# Reading a nanobody interface with Immunity protein 22

The target was Immunity protein 22 from Fibrobacter: MENDTFGGAILAWVKSAKAFLKVQAGTGDNLLEEDIREGFTDYCLWSTFRPESIDTDGELNMECLDSGMVLFRENCTPGEALESSYRQAFGKDFDRNDVIILMRGNDEQP

The starting binder was a nanobody of 114 residues: DVQLQESGGGLVQAGGSLRLSCAASGSTSRIFIWGWWRQAPGKEREFVARIIAKEVTELADSVKGRFTISIDSAENTLALQMNRLKPEDTAVYYCFAFSWDSYWGQGTQVTVSS

A model of the two together, with the target as the first chain:
Amino acid sequence: MENDTFGGAILAWVKSAKAFLKVQAGTGDNLLEEDIREGFTDYCLWSTFRPESIDTDGELNMECLDSGMVLFRENCTPGEALESSYRQAFGKDFDRNDVIILMRGNDEQP
Amino acid sequence: DVQLQESGGGLVQAGGSLRLSCAASGSTSRIFIWGWWRQAPGKEREFVARIIAKEVTELADSVKGRFTISIDSAENTLALQMNRLKPEDTAVYYCFAFSWDSYWGQGTQVTVSS
Repeated sequence: MENDTFGGAILAWVKSAKAFLKVQAGTGDNLLEEDIREGFTDYCLWSTFRPESIDTDGELNMECLDSGMVLFRENCTPGEALESSYRQAFGKDFDRNDVIILMRGNDEQP
Repeated sequence: DVQLQESGGGLVQAGGSLRLSCAASGSTSRIFIWGWWRQAPGKEREFVARIIAKEVTELADSVKGRFTISIDSAENTLALQMNRLKPEDTAVYYCFAFSWDSYWGQGTQVTVSS
């Protein structure tokens, strides 16, 4: 597949944060007019979460720690989406050894 | 969906060993967390051990050095090796899998006699 445009989702485990990082391709018309005028064409949404405990009903509690949006001036690739989201979420340079990719592409969300 | 079936529980003397197994079937390729929780009578369910991303292991402090967790990929089975068992390890042990939804086994009783 030579077309690397990011059109799905990535779920990763971030070892240093003991948290999942979920990155999803943008959908719909979520870019603001001012962003388009600045030349942005693509975006991704990210969220971080981690398992906390089992509640009284036996359900795993997944605490959402943070979320955000990354804007791109050109088509982003899955790698660019992951790296930019990681940088924004954790405030540090991407380290491939800190990340375990669990799912990539179209995910089968619940 | 994921179905989980535990086996290997029973009665054992303090200081002994026991190996629990959890066979998984169904949509198992997307299990992000696979592990063991336990519940003693009158207590809340508590974490024992888990494997994240089929690679990163975590154990509760109370079982470190005594319990080992592993996956047999060929048989799609999670194992908990329990050594140097103590009476306080007595509980129903539950296999747990997370793949966006939580899935639990029926539980297997472990009883450690003094």

The site lay mostly on the target's strands. The binder's CDR1 and CDR2 loops covered a hydrophobic surface that included target Leu11, Trp13, Phe20, Pro51, Ile100, Leu102 and Met103. CDR3 and nearby framework residues met target Ile54, Gly58, Leu60 and Met62.

The structures were modelled, and every effect on binding was a prediction rather than a measurement. Numbering is sequential along each chain, with no antibody scheme, and all substitutions were in the binder.

## Step 1: E55M and S102I

Binder Glu55 rested against target Ile100, and binder Ser102 hydrogen-bonded to the backbone of target Leu60. Against the starting design, the pair of substitutions was predicted to be far worse. The variant could not be placed reliably on the target, so neither change could be singled out. The starting design remained the current lead.

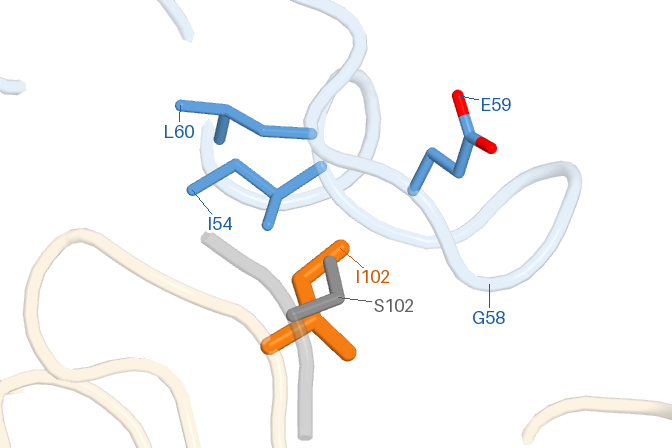
S102I is shown near target Ile54, Gly58, Glu59 and Leu60, with the old side chain gray, the new one orange and target residues blue. Here and below, any dashes link polar atoms that lie close in one sampled model; a bond that most other predictions lack is treated as absent in the text.

## Step 2: I33F and S102Y

Aromatic rings replaced binder Ile33, which touched target Phe20 and Pro51, and Ser102, which bonded to the target's Leu60 backbone. When both were introduced, the modelled complex was far weaker, and they were dropped. No dependable pose emerged. Either ring may have been too large for its place.

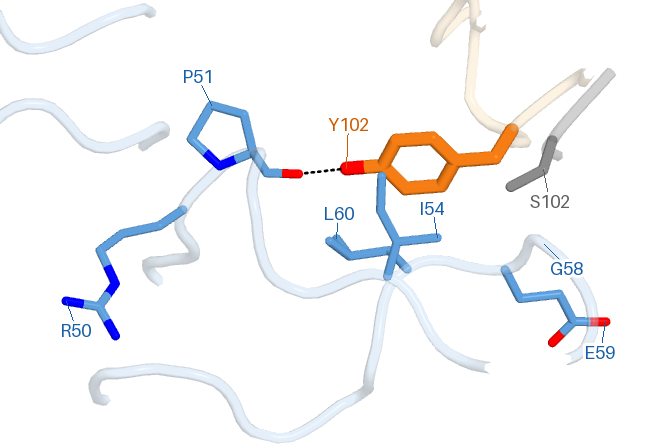
S102Y is shown with nearby target residues, including Ile54, Glu59 and Leu60.

## Step 3: A53F and W100F

Binder Ala53 lay against target Ile100 and Leu102, while binder Trp100 reached target Leu11, Lys22 and Pro110. Taken as a whole, the variant was expected to bind far less tightly than the current lead and was set aside. Its position on the target was uncertain. Crowding at 53 and a smaller contact surface at 100 were both possible causes.

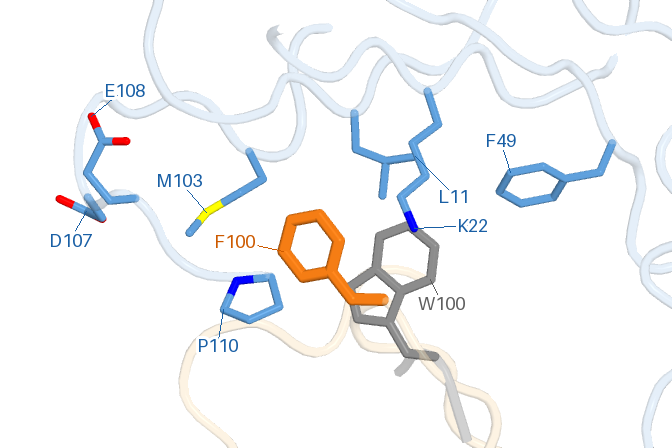
W100F is shown among target residues including Leu11, Lys22, Met103 and Pro110.

## Step 4: F32E

Binder Phe32, in CDR1, sat among target Leu11, Phe20, Leu102 and Met103. All told, the F32E variant was predicted to bind far more weakly and was rejected. It had no trustworthy pose, but the chemistry suggested a reason: burying a carboxylate among hydrophobic side chains strips away its water and offers no polar partner in return.

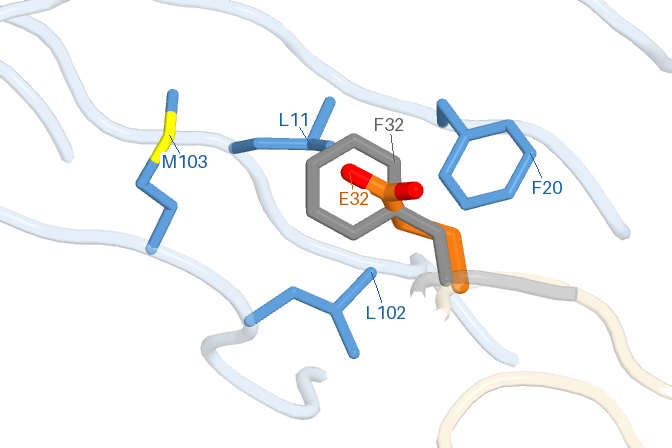
F32E is shown with target Leu11, Phe20, Leu102 and Met103.

## Step 5: V56T

Binder Val56, in CDR2, only grazed target Trp13 and Ile100. The prediction made V56T a winner by a large margin, and this variant became the current lead.

Thr56 both lay against target Trp13 and hydrogen-bonded to it. Nearby, binder Ala53 gained contact with the same tryptophan, and binder Glu55 with target Lys15. Threonine has nearly the shape of valine, with a hydroxyl in place of a methyl, so it probably added the bond and settled the loop without needing more room.

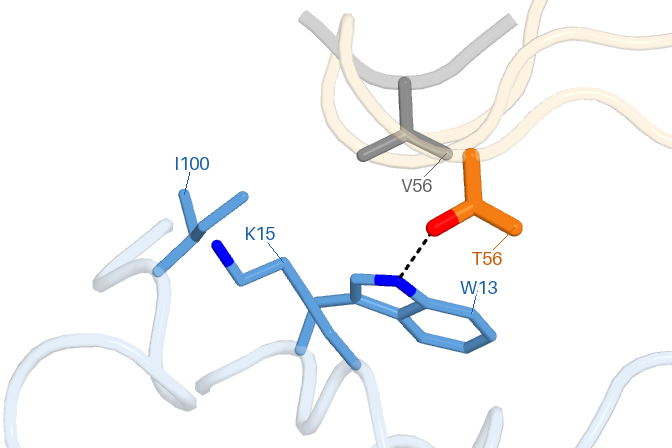
V56T is shown with target Trp13, Lys15 and Ile100.

## Step 6: R30S, R50Y and I52R

Binder Arg30 touched target Met103, binder Arg50 touched target Pro51, and binder Ile52 lay against target Trp13 and Phe20. Relative to the current lead, the computed result was far worse, and none of the substitutions was kept. No reliable complex was obtained. A charge at the hydrophobic position 52 was a plausible cause, although the other changes could have contributed.

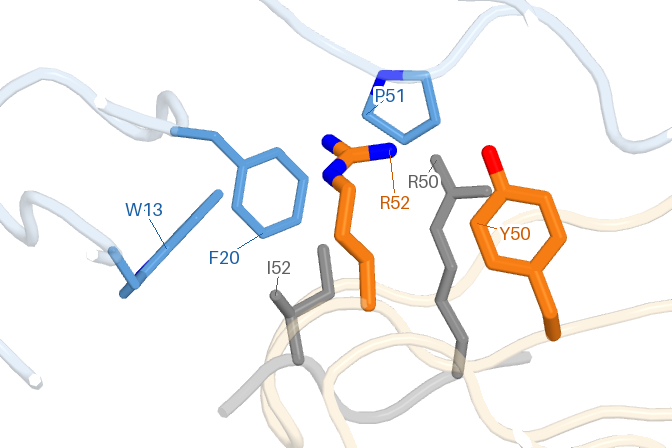
I52R and R50Y are shown with target Trp13, Phe20 and Pro51.

## Step 7: F98Y and D101K

In CDR3, binder Phe98 rested on target Leu60 and Met62, and binder Asp101 sat close to the like charge of target Glu59. With both substitutions in place, the complex was predicted to be tighter, and they joined V56T in the current lead.

Tyr98 kept the same partners, while Lys101 only brushed target Glu59. Relief of charge repulsion was therefore a likelier explanation than a new salt bridge, but neither substitution was tested alone.

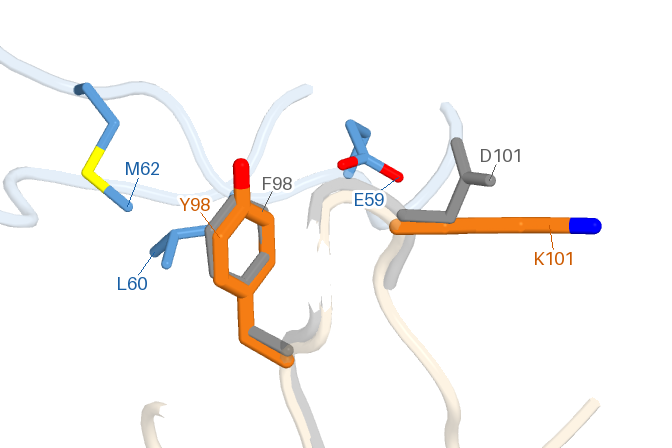
F98Y and D101K are shown with target Glu59, Leu60 and Met62.

## Step 8: F96G

Binder Phe96, in CDR3, leaned on target Leu60. Taken alone, F96G was expected to leave binding far weaker than in the current lead, so phenylalanine stayed.

Gly96 made no lasting contact, and binder Trp37 lost its contact with target Ser53. Removing the ring probably left a gap in the interface, and glycine may also have loosened the base of the loop.

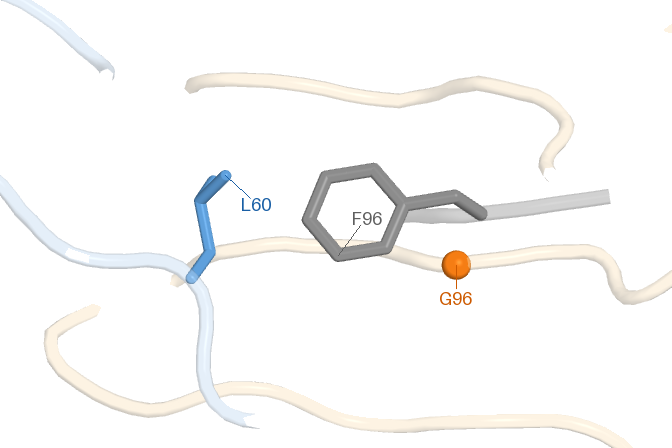
F96G is shown beside target Leu60.

## Step 9: I52E

Binder Ile52, in CDR2, spanned the rings of target Trp13 and Phe20. Overall, the I52E variant bound far more weakly in the model and was discarded.

Glu52 still touched target Trp13 but no longer Phe20, and binder Arg45 lost contact with target Ile54. A new salt bridge between binder Glu58 and target Lys18 evidently did not compensate. The aromatic patch seemed to need a nonpolar partner.

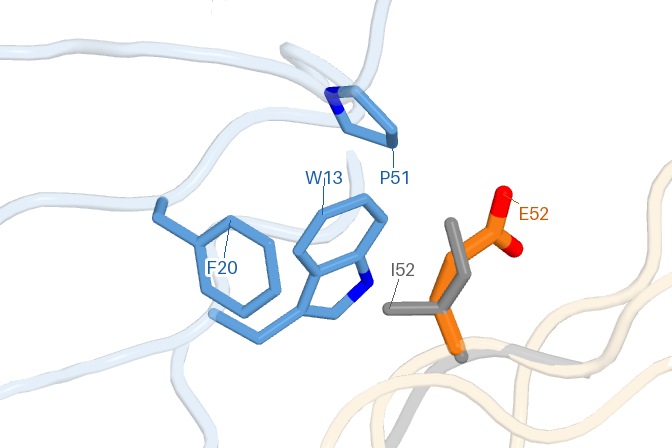
I52E is shown with target Trp13, Phe20 and Pro51.

## Step 10: T56I

Binder Thr56 lay against target Trp13 and hydrogen-bonded to it. For predicted binding, T56I was a heavy loser, and threonine was retained.

Ile56 touched target Lys15 and Ile100 in place of Trp13. Binder Phe96 gained contact with target Ile54, but binder Trp37, Arg45 and Ala53 lost target Ser53, Ile54 and Trp13, respectively. Valine and isoleucine both branch like threonine and both fared worse, which pointed to the hydroxyl as the useful feature.

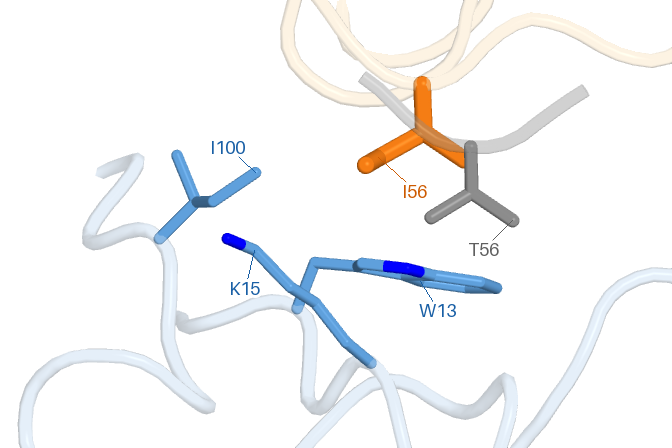
T56I is shown with target Trp13, Lys15 and Ile100.

## Step 11: E55G and S102T

Binder Glu55 rested on target Lys15 and Ile100. Binder Ser102 by now touched and hydrogen-bonded to target Glu59, besides bonding to the Leu60 backbone. Compared with the current lead, the pair was predicted to be far worse and was not adopted.

Thr102 preserved the serine's contacts, whereas Gly55 had no stable contact. Binder Arg30 gained a salt bridge to target Asp107, and binder Arg45 lost target Ile54. Suspicion fell on the missing side chain at 55, though a cost from threonine could not be excluded.

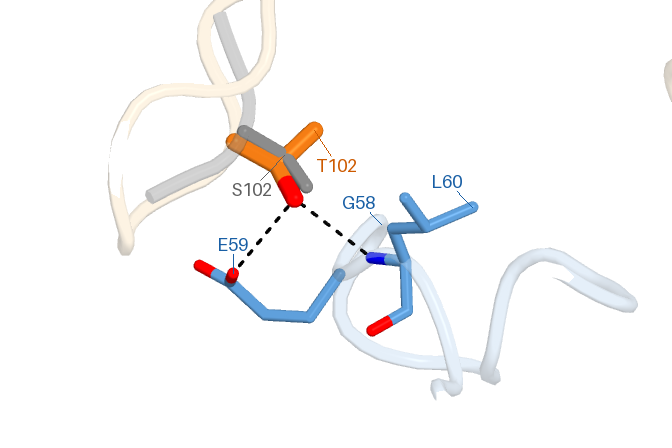
S102T is shown with target Gly58, Glu59 and Leu60.

## Step 12: A53I and S102N

Binder Ala53 was tucked against target Trp13 and Ile100, and binder Ser102 bonded to target Glu59 and Leu60. When the larger side chains were introduced, the computed complex was far weaker, and the current lead stood. The variant found no convincing pose. Space may have been short at either position, as steps 1 to 3 had also suggested.

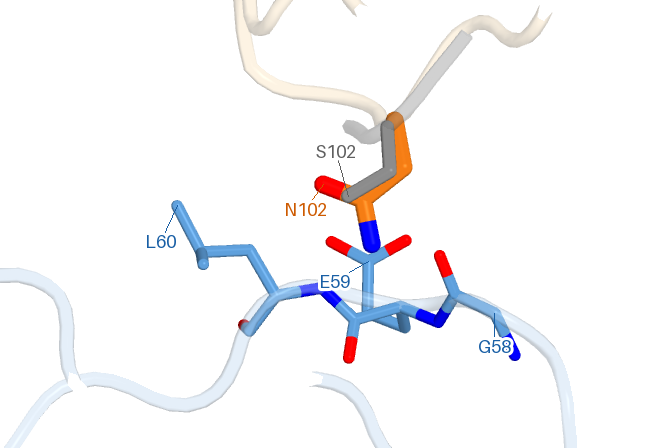
S102N is shown with target Gly58, Glu59 and Leu60, with the variant laid onto the earlier design's pose.

## Step 13: I52N

This step put a neutral, polar amide in place of binder Ile52, which contacted target Trp13 and Phe20. On its own, I52N was expected to weaken binding greatly, and it was dropped. The model gave no reliable contacts to inspect. Together with I52E, the result suggested that losing the hydrophobic side chain was costly even when no charge was added.

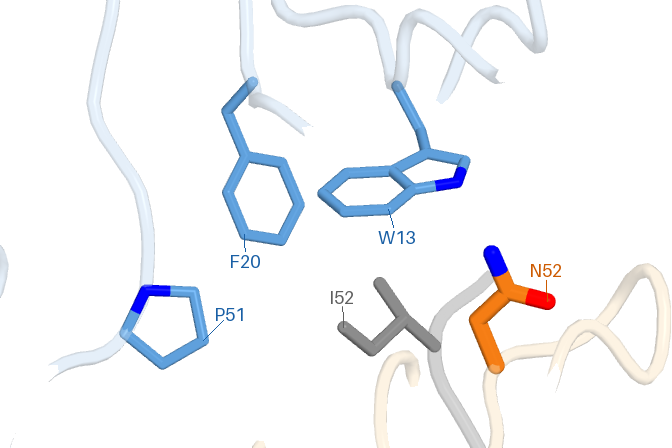
I52N is shown with target Trp13, Phe20 and Pro51, with the variant superimposed on the earlier design's pose.

## Step 14: I52Y and S102R

Binder Ile52 sat on target Trp13 and Phe20, while binder Ser102 bonded to target Glu59 and Leu60. All told, the variant was predicted to bind far more weakly and was not kept.

Tyr52 touched target Trp13 and Pro51 but missed Phe20. Arg102 lay against the serine's partners without hydrogen-bonding to them. Binder Arg30 gained a salt bridge to target Asp107, while binder Trp37 and Arg50 lost target Ser53 and Pro51, respectively. Either bulky replacement could have disturbed the fit.

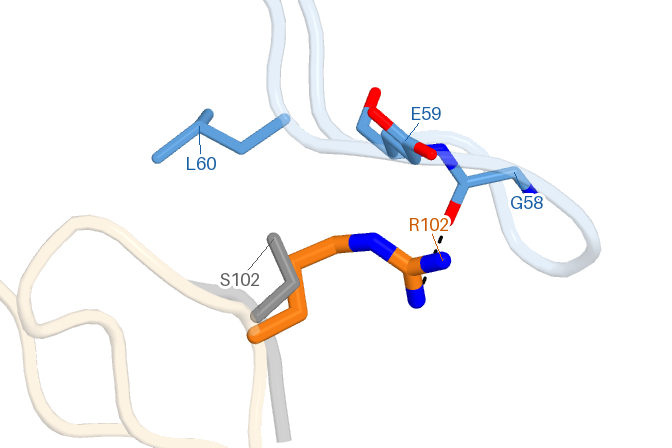
S102R is shown with target Gly58, Glu59 and Leu60.

## Step 15: R50F, T56Y and K101Y

Binder Arg50 touched target Pro51, binder Thr56 bonded to target Trp13, and binder Lys101 grazed target Glu59. The trio was a predicted loser by a wide margin, leaving the current lead unchanged.

Phe50 still met target Pro51, and Tyr101 had no steady partner. Tyr56 touched target Trp13 and Lys15 without the hydrogen bond. Binder Glu58 gained target Lys18, but binder Ile33, Arg45 and Ala53 lost target Pro51, Ile54 and Trp13, respectively. The missing bond echoed step 10 and may have explained part of the loss.

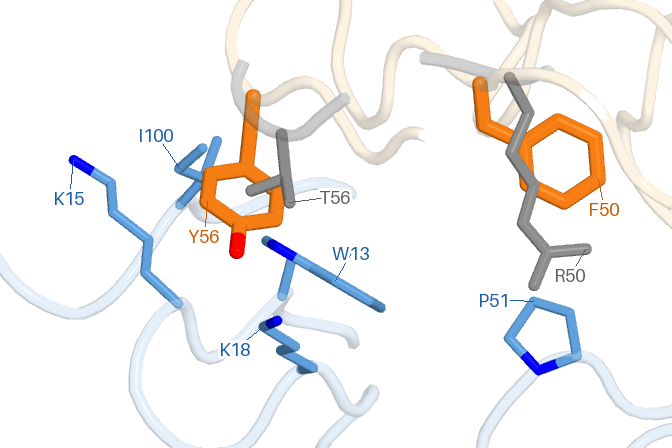
T56Y and R50F are shown with target Trp13, Lys15, Lys18, Pro51 and Ile100.

## Step 16: S102H

Binder Ser102, hydrogen-bonded to target Glu59 and the Leu60 backbone, was here changed alone. Against the current lead, S102H was computed to be far worse, so serine stayed.

His102 touched both target residues and kept the bond to the Leu60 backbone, but hydrogen bonding to Glu59 disappeared. A small side chain probably allowed the close approach that this bonding required.

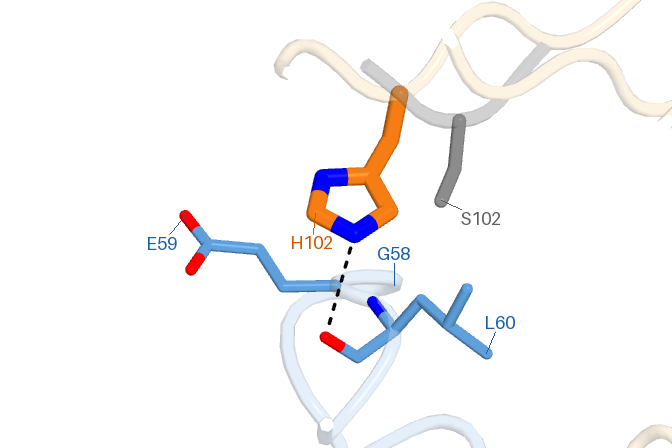
S102H is shown with target Gly58, Glu59 and Leu60.

## Step 17: T57I, Y98W and W100M

Binder Thr57, in CDR2, had no consistent target contact. In CDR3, Tyr98 lay on target Leu60 and Met62, and binder Trp100 now touched target Leu11, Met103 and Gln109. When all three substitutions were introduced, the modelled complex was tighter, and this variant became the current lead.

Trp98 kept the tyrosine's partners and also reached target Phe20. Met100 touched only target Met103, and Ile57 still had no regular partner. Binder Phe96 gained target Ile54, while binder Phe32 lost target Phe20 and binder Arg45 lost target Ile54. The larger ring at 98 may have covered the hydrophobic surface more fully, but the gain could be assigned only to the combination.

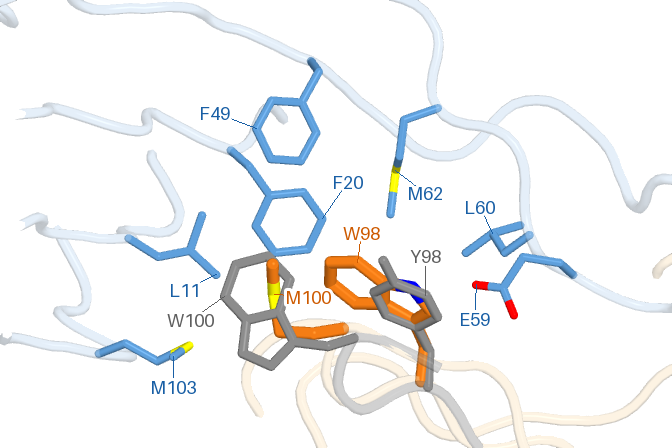
W100M and Y98W are shown with target residues including Leu11, Phe20, Leu60, Met62 and Met103.

## Step 18: F96I

Binder Phe96 now rested on both Ile54 and Leu60 of the target. Taken alone, F96I was expected to give less tight binding than the current lead, and it was not adopted.

Ile96 only skimmed target Ile54 and no longer reached Leu60. Read alongside F96G, this suggested that the position needed the reach of the ring as well as its hydrophobicity.

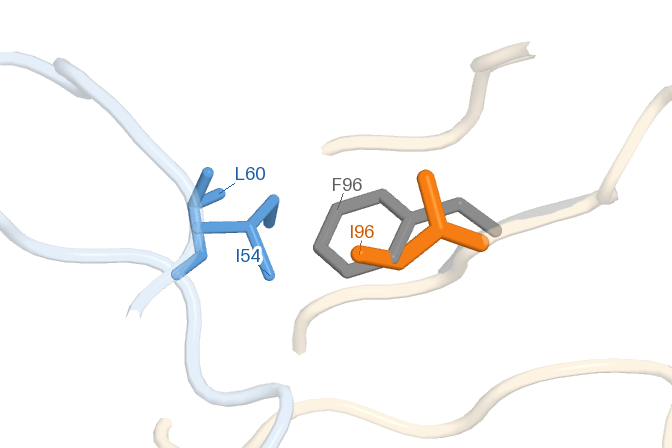
F96I is shown with target Ile54 and Leu60.

## The final design and what the target wanted

The best design came from step 17. It carried V56T, T57I, F98W, W100M and D101K relative to the start, was predicted to bind far better, and had a confidently modelled interface.

Its sequence was: DVQLQESGGGLVQAGGSLRLSCAASGSTSRIFIWGWWRQAPGKEREFVARIIAKETIELADSVKGRFTISIDSAENTLALQMNRLKPEDTAVYYCFAWSMKSYWGQGTQVTVSS

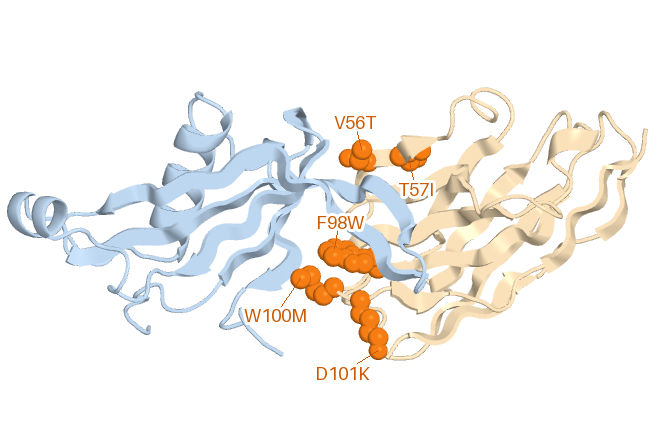
The whole final complex is shown with the target pale blue, the binder pale orange and the side chains that differ from the start as orange spheres.

The predictions favored a binder that covered the target's hydrophobic strands with well-fitted nonpolar side chains. Binder Phe32 met target Leu11, Leu102 and Met103, and binder Ile52 met target Trp13 and Phe20. Aromatic residues suited binder positions 96 and 98, over target Ile54, Leu60 and Met62. Framework Trp37 and Trp104 also lay against target Ile54, although neither was varied.

Where the target offered hydrogen bonds, the predictions favored small hydroxyl residues: binder Thr56 for target Trp13, and binder Ser102 for target Glu59 and the Leu60 backbone. Less directly, combined substitutions supported keeping binder Ala53 small, retaining Glu55 and avoiding a negative charge at binder position 101.

The predictions disfavored a negative charge at binder position 32, polar or charged residues at 52, smaller side chains at 96 and bulkier ones at 56 or 102. New salt bridges elsewhere did not rescue the predicted binding of variants that had given up close packing or hydrogen bonds.